# A Minibinder Against a Calcineurin-like Phosphoesterase Domain

The target was a calcineurin-like phosphoesterase domain-containing protein from Anaeromyxobacter diazotrophicus. Its binding site spanned helices, strands and loops, mixing hydrophobic and charged side chains.

Target sequence, possibly a single domain of the protein: MRGVVRIGLVSDSWGDTPLLARALAALDQAGAERTFFLGGCWADVDAALAPPLAPPGAARIRARLVRVASRSCPERASAGAPGKVIELIGGALGYLVSDKADLTRDEIESATFLLHGGAGEAGLVRIGPRFFVTPGRLAPPQGAPGAGSWALLEVDGPRVGLVVHGADGAERTRLAEQLPPGAQVKIQ

Starting 68-residue minibinder: QSELEELDELFEEAREIGEDNDIVDLQKEILEDFLKKNGKTASTKKQDAVLRFFIDFMKDYIEAKKKQ

Predicted starting complex, target first:
């Protein structure tokens, strides 16, 4: 019996490293087997997982973390930080980008999950055989206090869900879709 | 319906900026396929969410291309 696959999603902390630490901890406590940082600057993650901000389980959180760098961040140019990563999510092919403009035709045609940052609102949008998924920005650079979000992507058999949390940690909404037939390979 | 008109304008703008319109053509193909398979009404909540997604995608794409 395959259990629920849980993937944490967070994007763009804009220097609010205490909020990022809380989001990462909450996603870990929710059972995320991996968490994707979908852009922003990698230095924020380092600060969030180091003293004095480090949450309980920081080493586990870091070990399960996958990061992509946004076009606007110096790590992308100078440190070789990837702007795009490929992952299997519940046995289905996923592409992680910070910027949607980094996606190519072949990637959009071949992937089941297209996960991206840089969006004002969280979303789970199924278009044909694929999903565009975003947690929204954690800390919008010029937005109202508390406007940000993070999310937990859940894959449970053919069901795909996105649980969206506000900056206060409270669940704001749940979005649900169905996987297309044949999207999962090596899960069952 | 006005979202479809906005999208047509965005697709045209994207083609004028880009040297390679492969992604613009794909996004238009995907949108057209979605509308064909998911009904004729532009006012459903699901259709509206998809149309807003495409609008945001094309705006982000145009912005990124203007800066390259």
């Amino acid at each position: 019996m395959r259990g629920v696959v849980r993937i944490g999603l967070v994007s763009d902390s804009w220097g609010d490293t205490p909020l990022l630490a809380r989001a990462l901890a909450a996603l870990d406590q929710a059972g995320a087997e991996r968490t994707f940082f979908l852009g922003g600057c990698w230095a924020d993650v380092d600060a969030a997982l180091a003293p004095p901000l480090a949450p309980p389980g920081a080493a586990r959180i870091r070990a399960r973390l996958v990061r992509v760098a946004s076009r606007s961040c110096p790590e992308r140019a100078s440190a070789g930080a990837p702007g795009k990563v490929i992952e299997l999510i519940g046995g289905a092919l996923g592409y992680l980008v910070s910027d949607k403009a980094d996606l190519t035709r072949d990637e959009i045609e071949s992937a089941t999950f297209l996960l991206h940052g840089g969006a004002g609102e969280a979303g789970l949008v199924r278009i044909g055989p694929r999903f565009f998924v975003t947690p929204g920005r954690l800390a919008p650079p010029q937005g109202a206090p508390g406007a940000g979000s993070w999310a937990l992507l859940e894959v449970d058999g053919p069901r795909v869900g996105l649980v969206v949390h506000g900056a206060d940690g409270a669940e704001r909404t749940r979005l649900a879709e169905q996987l297309p037939p044949g999207a999962q390979v090596k899960i069952q | 319906q006005s979202e479809l008109e906005e999208l047509d304008e965005l697709f045209e703008e994207a083609r004028e900026i880009g040297e390679d319109n492969d992604i613009v053509d794909l996004q238009k193909e995907i949108l057209e396929d979605f509308l064909k398979k998911n009904g004729k009404t532009a006012s459903t909540k699901k259709q509206d969410a998809v149309l807003r997604f495409f609008i945001d995608f094309m705006k982000d794409y145009i912005e990124a291309k203007k800066k390259q």

The site's helices presented K100, A101, R105, I108 and E109, while its strands presented V125, I127, R130, F132 and E177, among others. The binder met this surface with its second and third helices, and each mutation was made on the running best and compared with it. All structures and binding outcomes were predicted by computation, and none was measured experimentally.

## 1. F to W at position 57

The first trial changed F to W at position 57, where the binder's third helix rested against target K100. Predicted binding was reduced, and the starting design remained the running best. The variant could not be placed reliably on the target, so its contacts were unknown, although the larger indole may have been difficult to accommodate.

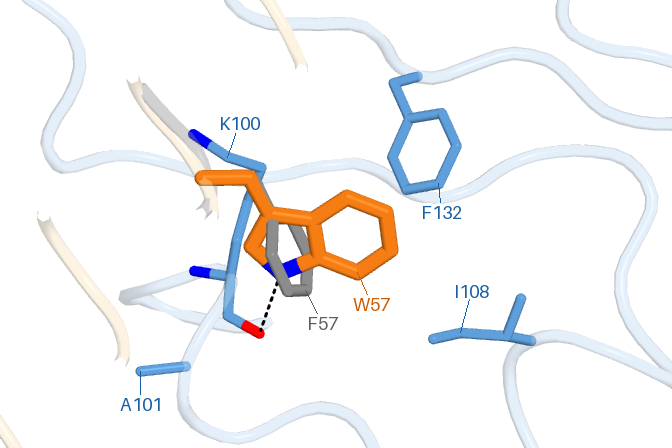
F to W at position 57, with the old side chain in gray, the new one in orange, and target K100, A101, I108 and F132 in blue. In every panel, a dashed line is a polar contact in that particular model; the text follows the consensus of the predictions, so the two can differ.

## 2. D to S at position 56

Binder D56, in the third helix, only grazed target K100. With D to S at position 56, predicted binding was unchanged, and the mutation was not kept. Serine grazed the same lysine, while binder I30 lost its packing against target R130. Apparently the aspartate's charge contributed little.

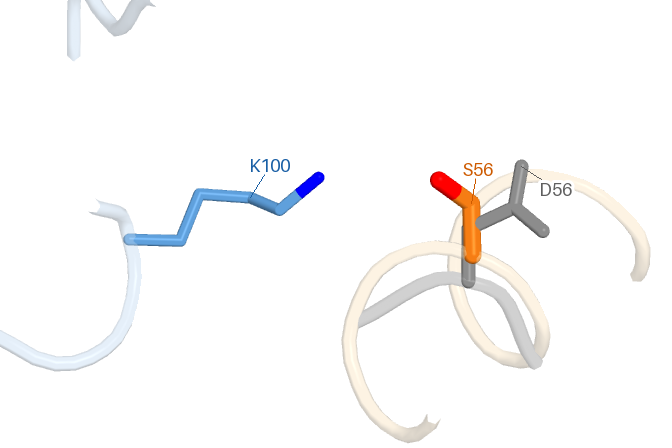
D to S at position 56, beside target K100.

## 3. A to K at position 64

Late in the third helix, A to K at position 64 replaced a residue that lightly touched target R71 and A101. The result was a large predicted loss, and alanine stayed. No dependable bound arrangement emerged, but a positive charge near target R71 could have been repelled.

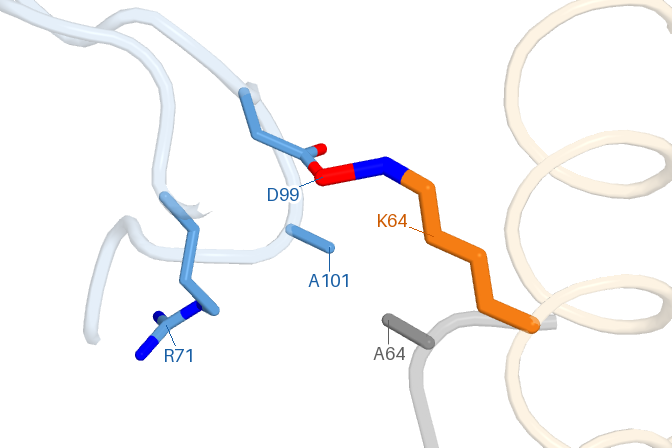
A to K at position 64, with target R71, D99 and A101.

## 4. D to Q at position 22

In the second helix, binder D22 engaged target R105 through packing, a salt bridge and a backbone hydrogen bond. The variant with D to Q at position 22 greatly underperformed in silico and was discarded. Its position on the target was uncertain. A neutral amide cannot form a salt bridge, which plausibly accounted for the loss.

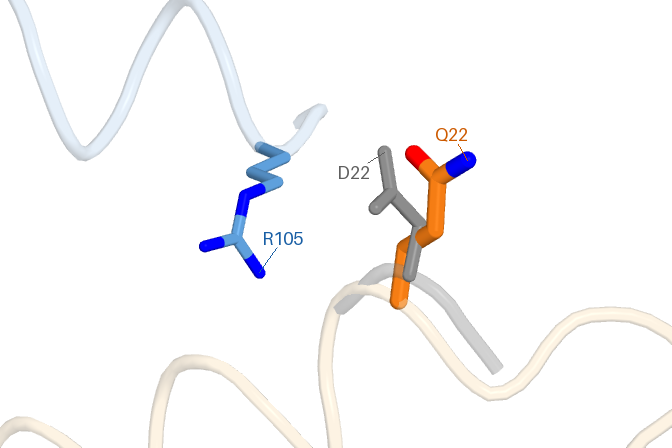
D to Q at position 22, beside target R105.

## 5. N to E at position 38

Binder N38, also in the second helix, had no consistent contact with the target. After N to E at position 38, predicted affinity was much higher, and this variant became the running best.

The glutamate formed a hydrogen bond to the backbone of target G128. Binder K46 gained another to the backbone of target R126, although binder I23 stopped packing against target I108. The new bonds probably helped fasten the binder along the target's strand and adjoining loop.

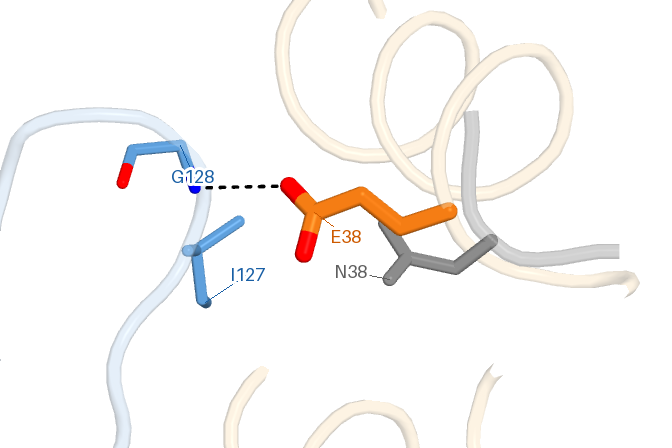
N to E at position 38, with target I127 and G128.

## 6. F to Y at position 53

From the third helix, binder F53 lay against target V125, I127 and F132. Adding a hydroxyl through F to Y at position 53 sharply reduced predicted binding, so phenylalanine was retained. Tyrosine kept only the contact with F132, suggesting that its polar tip disturbed the ring's fit on this hydrophobic patch.

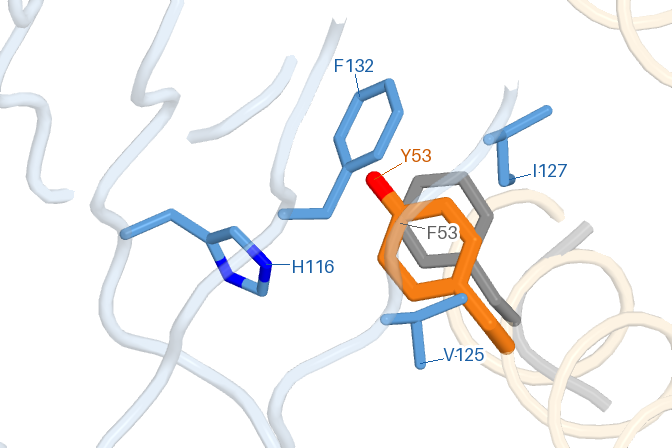
F to Y at position 53, with target H116, V125, I127 and F132.

## 7. D to S at position 60

In the third helix, D to S at position 60 replaced a residue that packed against target K100 and formed a salt bridge with it. Predicted affinity was lower, and the mutation was dropped. Serine hydrogen-bonded to the lysine, and binder D56 took over the salt bridge. Those contacts seemingly did not make up for the original pairing.

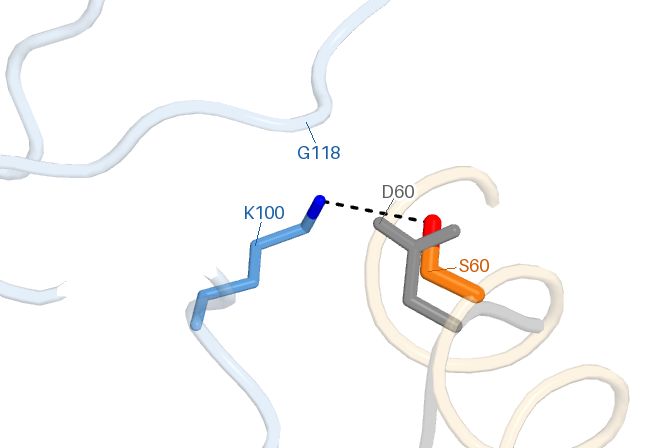
D to S at position 60, with target K100 and G118.

## 8. I to L at position 30

Binder I30 projected from the second helix onto target I127 and R130. With I to L at position 30, predicted binding was improved, and the mutation joined E38 in the running best.

Leucine only brushed target I108, I127 and R130. Binder F34 also lost its packing against target I127, and binder K46 its hydrogen bond to target R126. The contacts did not explain the gain, though leucine's greater preference for helices may have helped.

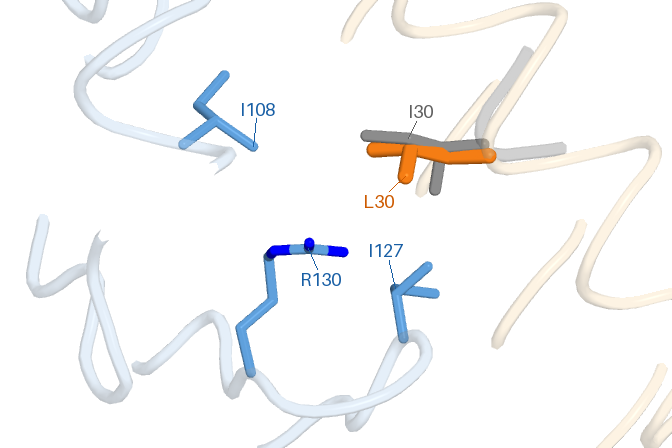
I to L at position 30, with target I108, I127 and R130.

## 9. V to P at position 24

Binder V24, in the second helix, made no persistent target contact. V to P at position 24 was expected to reduce affinity greatly and was not adopted.

Proline made no lasting contact either, but binder D22, I23 and L26 lost packing against target R105, T104 and E109, respectively. Farther away, binder K46 regained its hydrogen bond, binder F57 reached target I108, and binder D60 approached the like-charged target D99. Proline lacks a backbone amide hydrogen and probably distorted the helix.

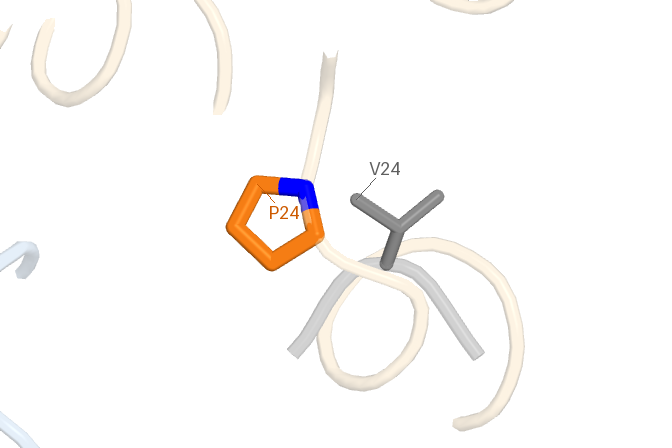
V to P at position 24, with no target residue near enough to be drawn.

## 10. V to M at position 50

In the running best, V50 of the third helix only skimmed target V125 and R126. V to M at position 50 brought a predicted loss, leaving valine in place. Methionine did pack against target I127, so closer contact was not sufficient. Its long, flexible side chain may have been costly to order.

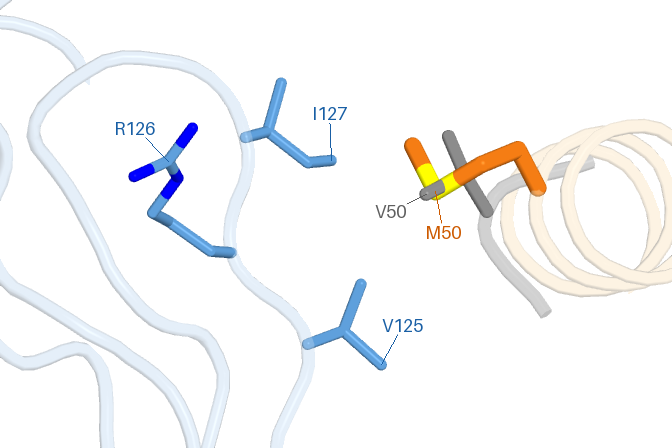
V to M at position 50, with target V125, R126 and I127.

## 11. L to N at position 26

Binder L26, in the second helix, nestled against target R105, I108 and E109. Predicted affinity was far lower with L to N at position 26, and the running best stood. The complex could not be modelled with confidence. A shorter, polar side chain was probably a poor partner for I108 and the aliphatic stems of its charged neighbours.

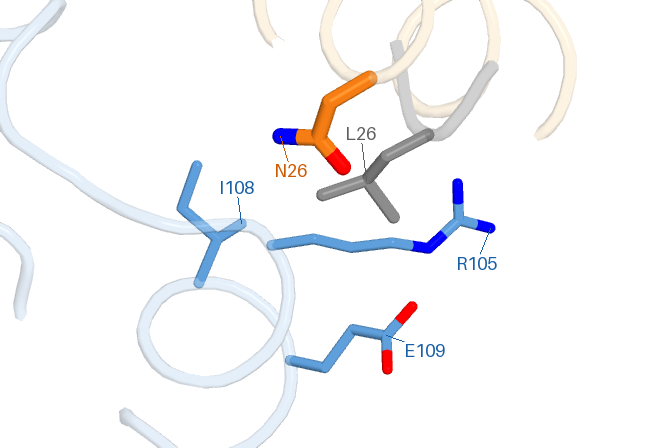
L to N at position 26, with target R105, I108 and E109.

## 12. F to Y at position 53, with L30 present

F to Y at position 53 was next tried in the binder carrying L30, where phenylalanine still contacted target V125, I127 and F132. The variant underperformed in silico and was set aside. Tyrosine retained I127 and F132 but lost V125, while binder K46 recovered its hydrogen bond to the backbone of target R126. A poorer ring fit seemed to outweigh that bond.

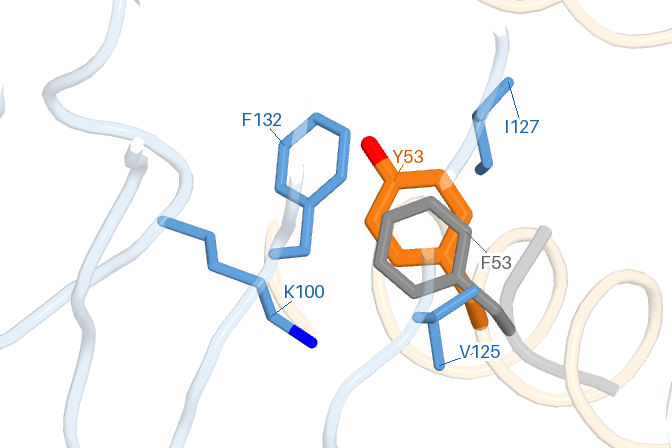
F to Y at position 53, with target K100, V125, I127 and F132.

## 13. F to L at position 54

Binder F54, in the third helix, leaned on target I127. F to L at position 54 produced a predicted gain and was carried forward with E38 and L30. Leucine made only marginal contact with I127, but binder F57 now packed against target I108. The smaller side chain may have let the nearby ring settle more closely.

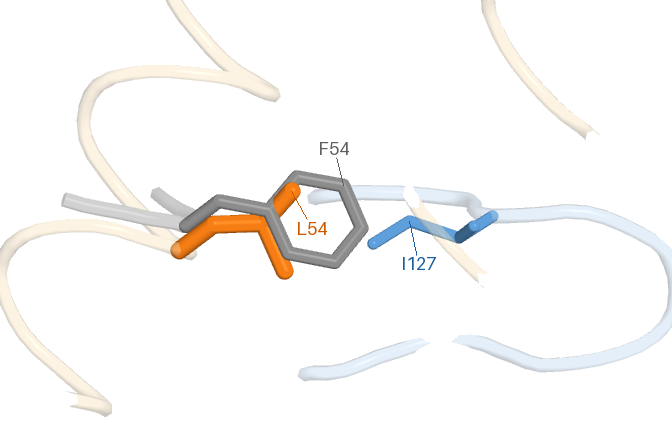
F to L at position 54, beside target I127.

## 14. F to Y at position 53, with L54 present

Next to the new leucine, binder F53 touched target K100, V125, I127 and F132. Here F to Y at position 53 reduced predicted binding and was not retained. Tyrosine hydrogen-bonded to target H116 and packed against H116, V125 and F132, but left K100 and I127. Binder F57 also lost target I108. The polar bond apparently did not repay the altered packing.

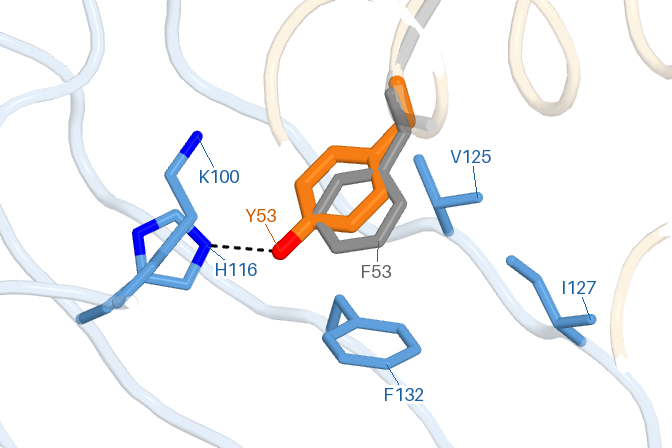
F to Y at position 53, with target K100, H116, V125, I127 and F132.

## 15. F to I at position 53

F to I at position 53 put a branched aliphatic group in place of the ring that contacted target K100, V125, I127 and F132. Predicted affinity was lower, and phenylalanine remained. Isoleucine reached only F132, although binder F57 gained packing against target L103 and F132. Together with the tyrosine trials, this suggested that the position needed both a ring's reach and a nonpolar tip.

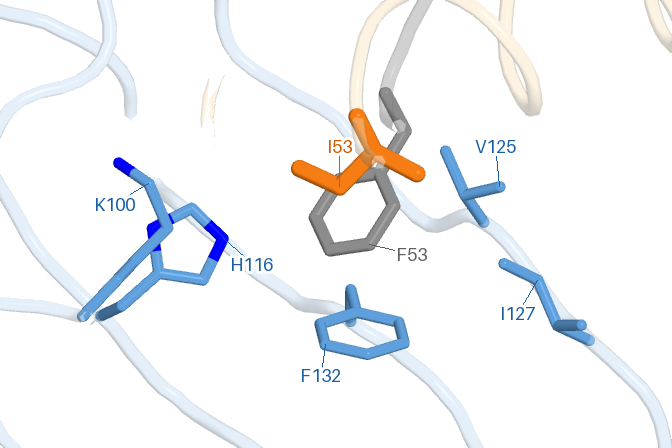
F to I at position 53, with target K100, H116, V125, I127 and F132.

## 16. A to L at position 64

Binder A64 still made only glancing contact with target R71 and A101. A to L at position 64 left predicted binding essentially unchanged and was not kept. Leucine packed against A101, while binder D60 lost packing against target K100 and neared the acidic target D99. These effects may have cancelled. Tolerance of leucine suggested that lysine's earlier penalty owed more to charge than to bulk.

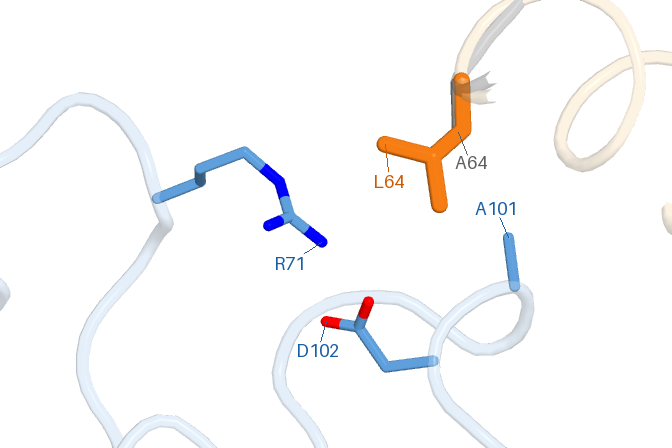
A to L at position 64, with target R71, A101 and D102.

## The overall best design

The best design came from trial 13 and combined N to E at position 38, I to L at position 30 and F to L at position 54. It far outperformed the starting binder in silico.

Final sequence: QSELEELDELFEEAREIGEDNDIVDLQKELLEDFLKKEGKTASTKKQDAVLRFLIDFMKDYIEAKKKQ

In its confidently modelled interface, binder E38 formed a salt bridge with target R126, rather than the earlier bond to G128. Binder L30 and V50 both packed against target I127.

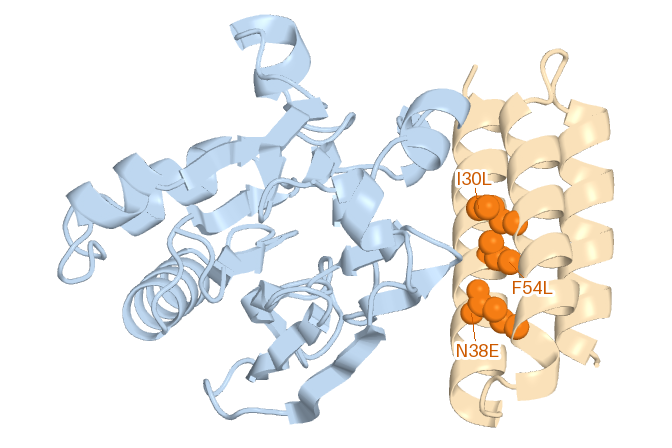
The whole final complex, with the target in pale blue, the binder in pale orange and the side chains that differ from the start as orange spheres.

## What this target wanted from a binder

The predictions favored a hydrophobic centre, with binder F53 spanning target V125, I127 and F132, and binder L26 and F57 meeting target I108. Beside these, leucine was preferred at positions 30 and 54, and valine over methionine at position 50.

Around that centre, they favored acidic binder residues facing basic target residues: D22 at R105, E38 near R126 and D60 at K100. Salt bridges from binder E29 to target R105 and binder K46 to target E177 were also modelled, but neither binder residue was varied.

The changes to avoid, according to the predictions, were loss of the acid at position 22 or 60, proline at 24, a small polar residue at 26, tyrosine or isoleucine at 53, tryptophan at 57 and lysine at 64.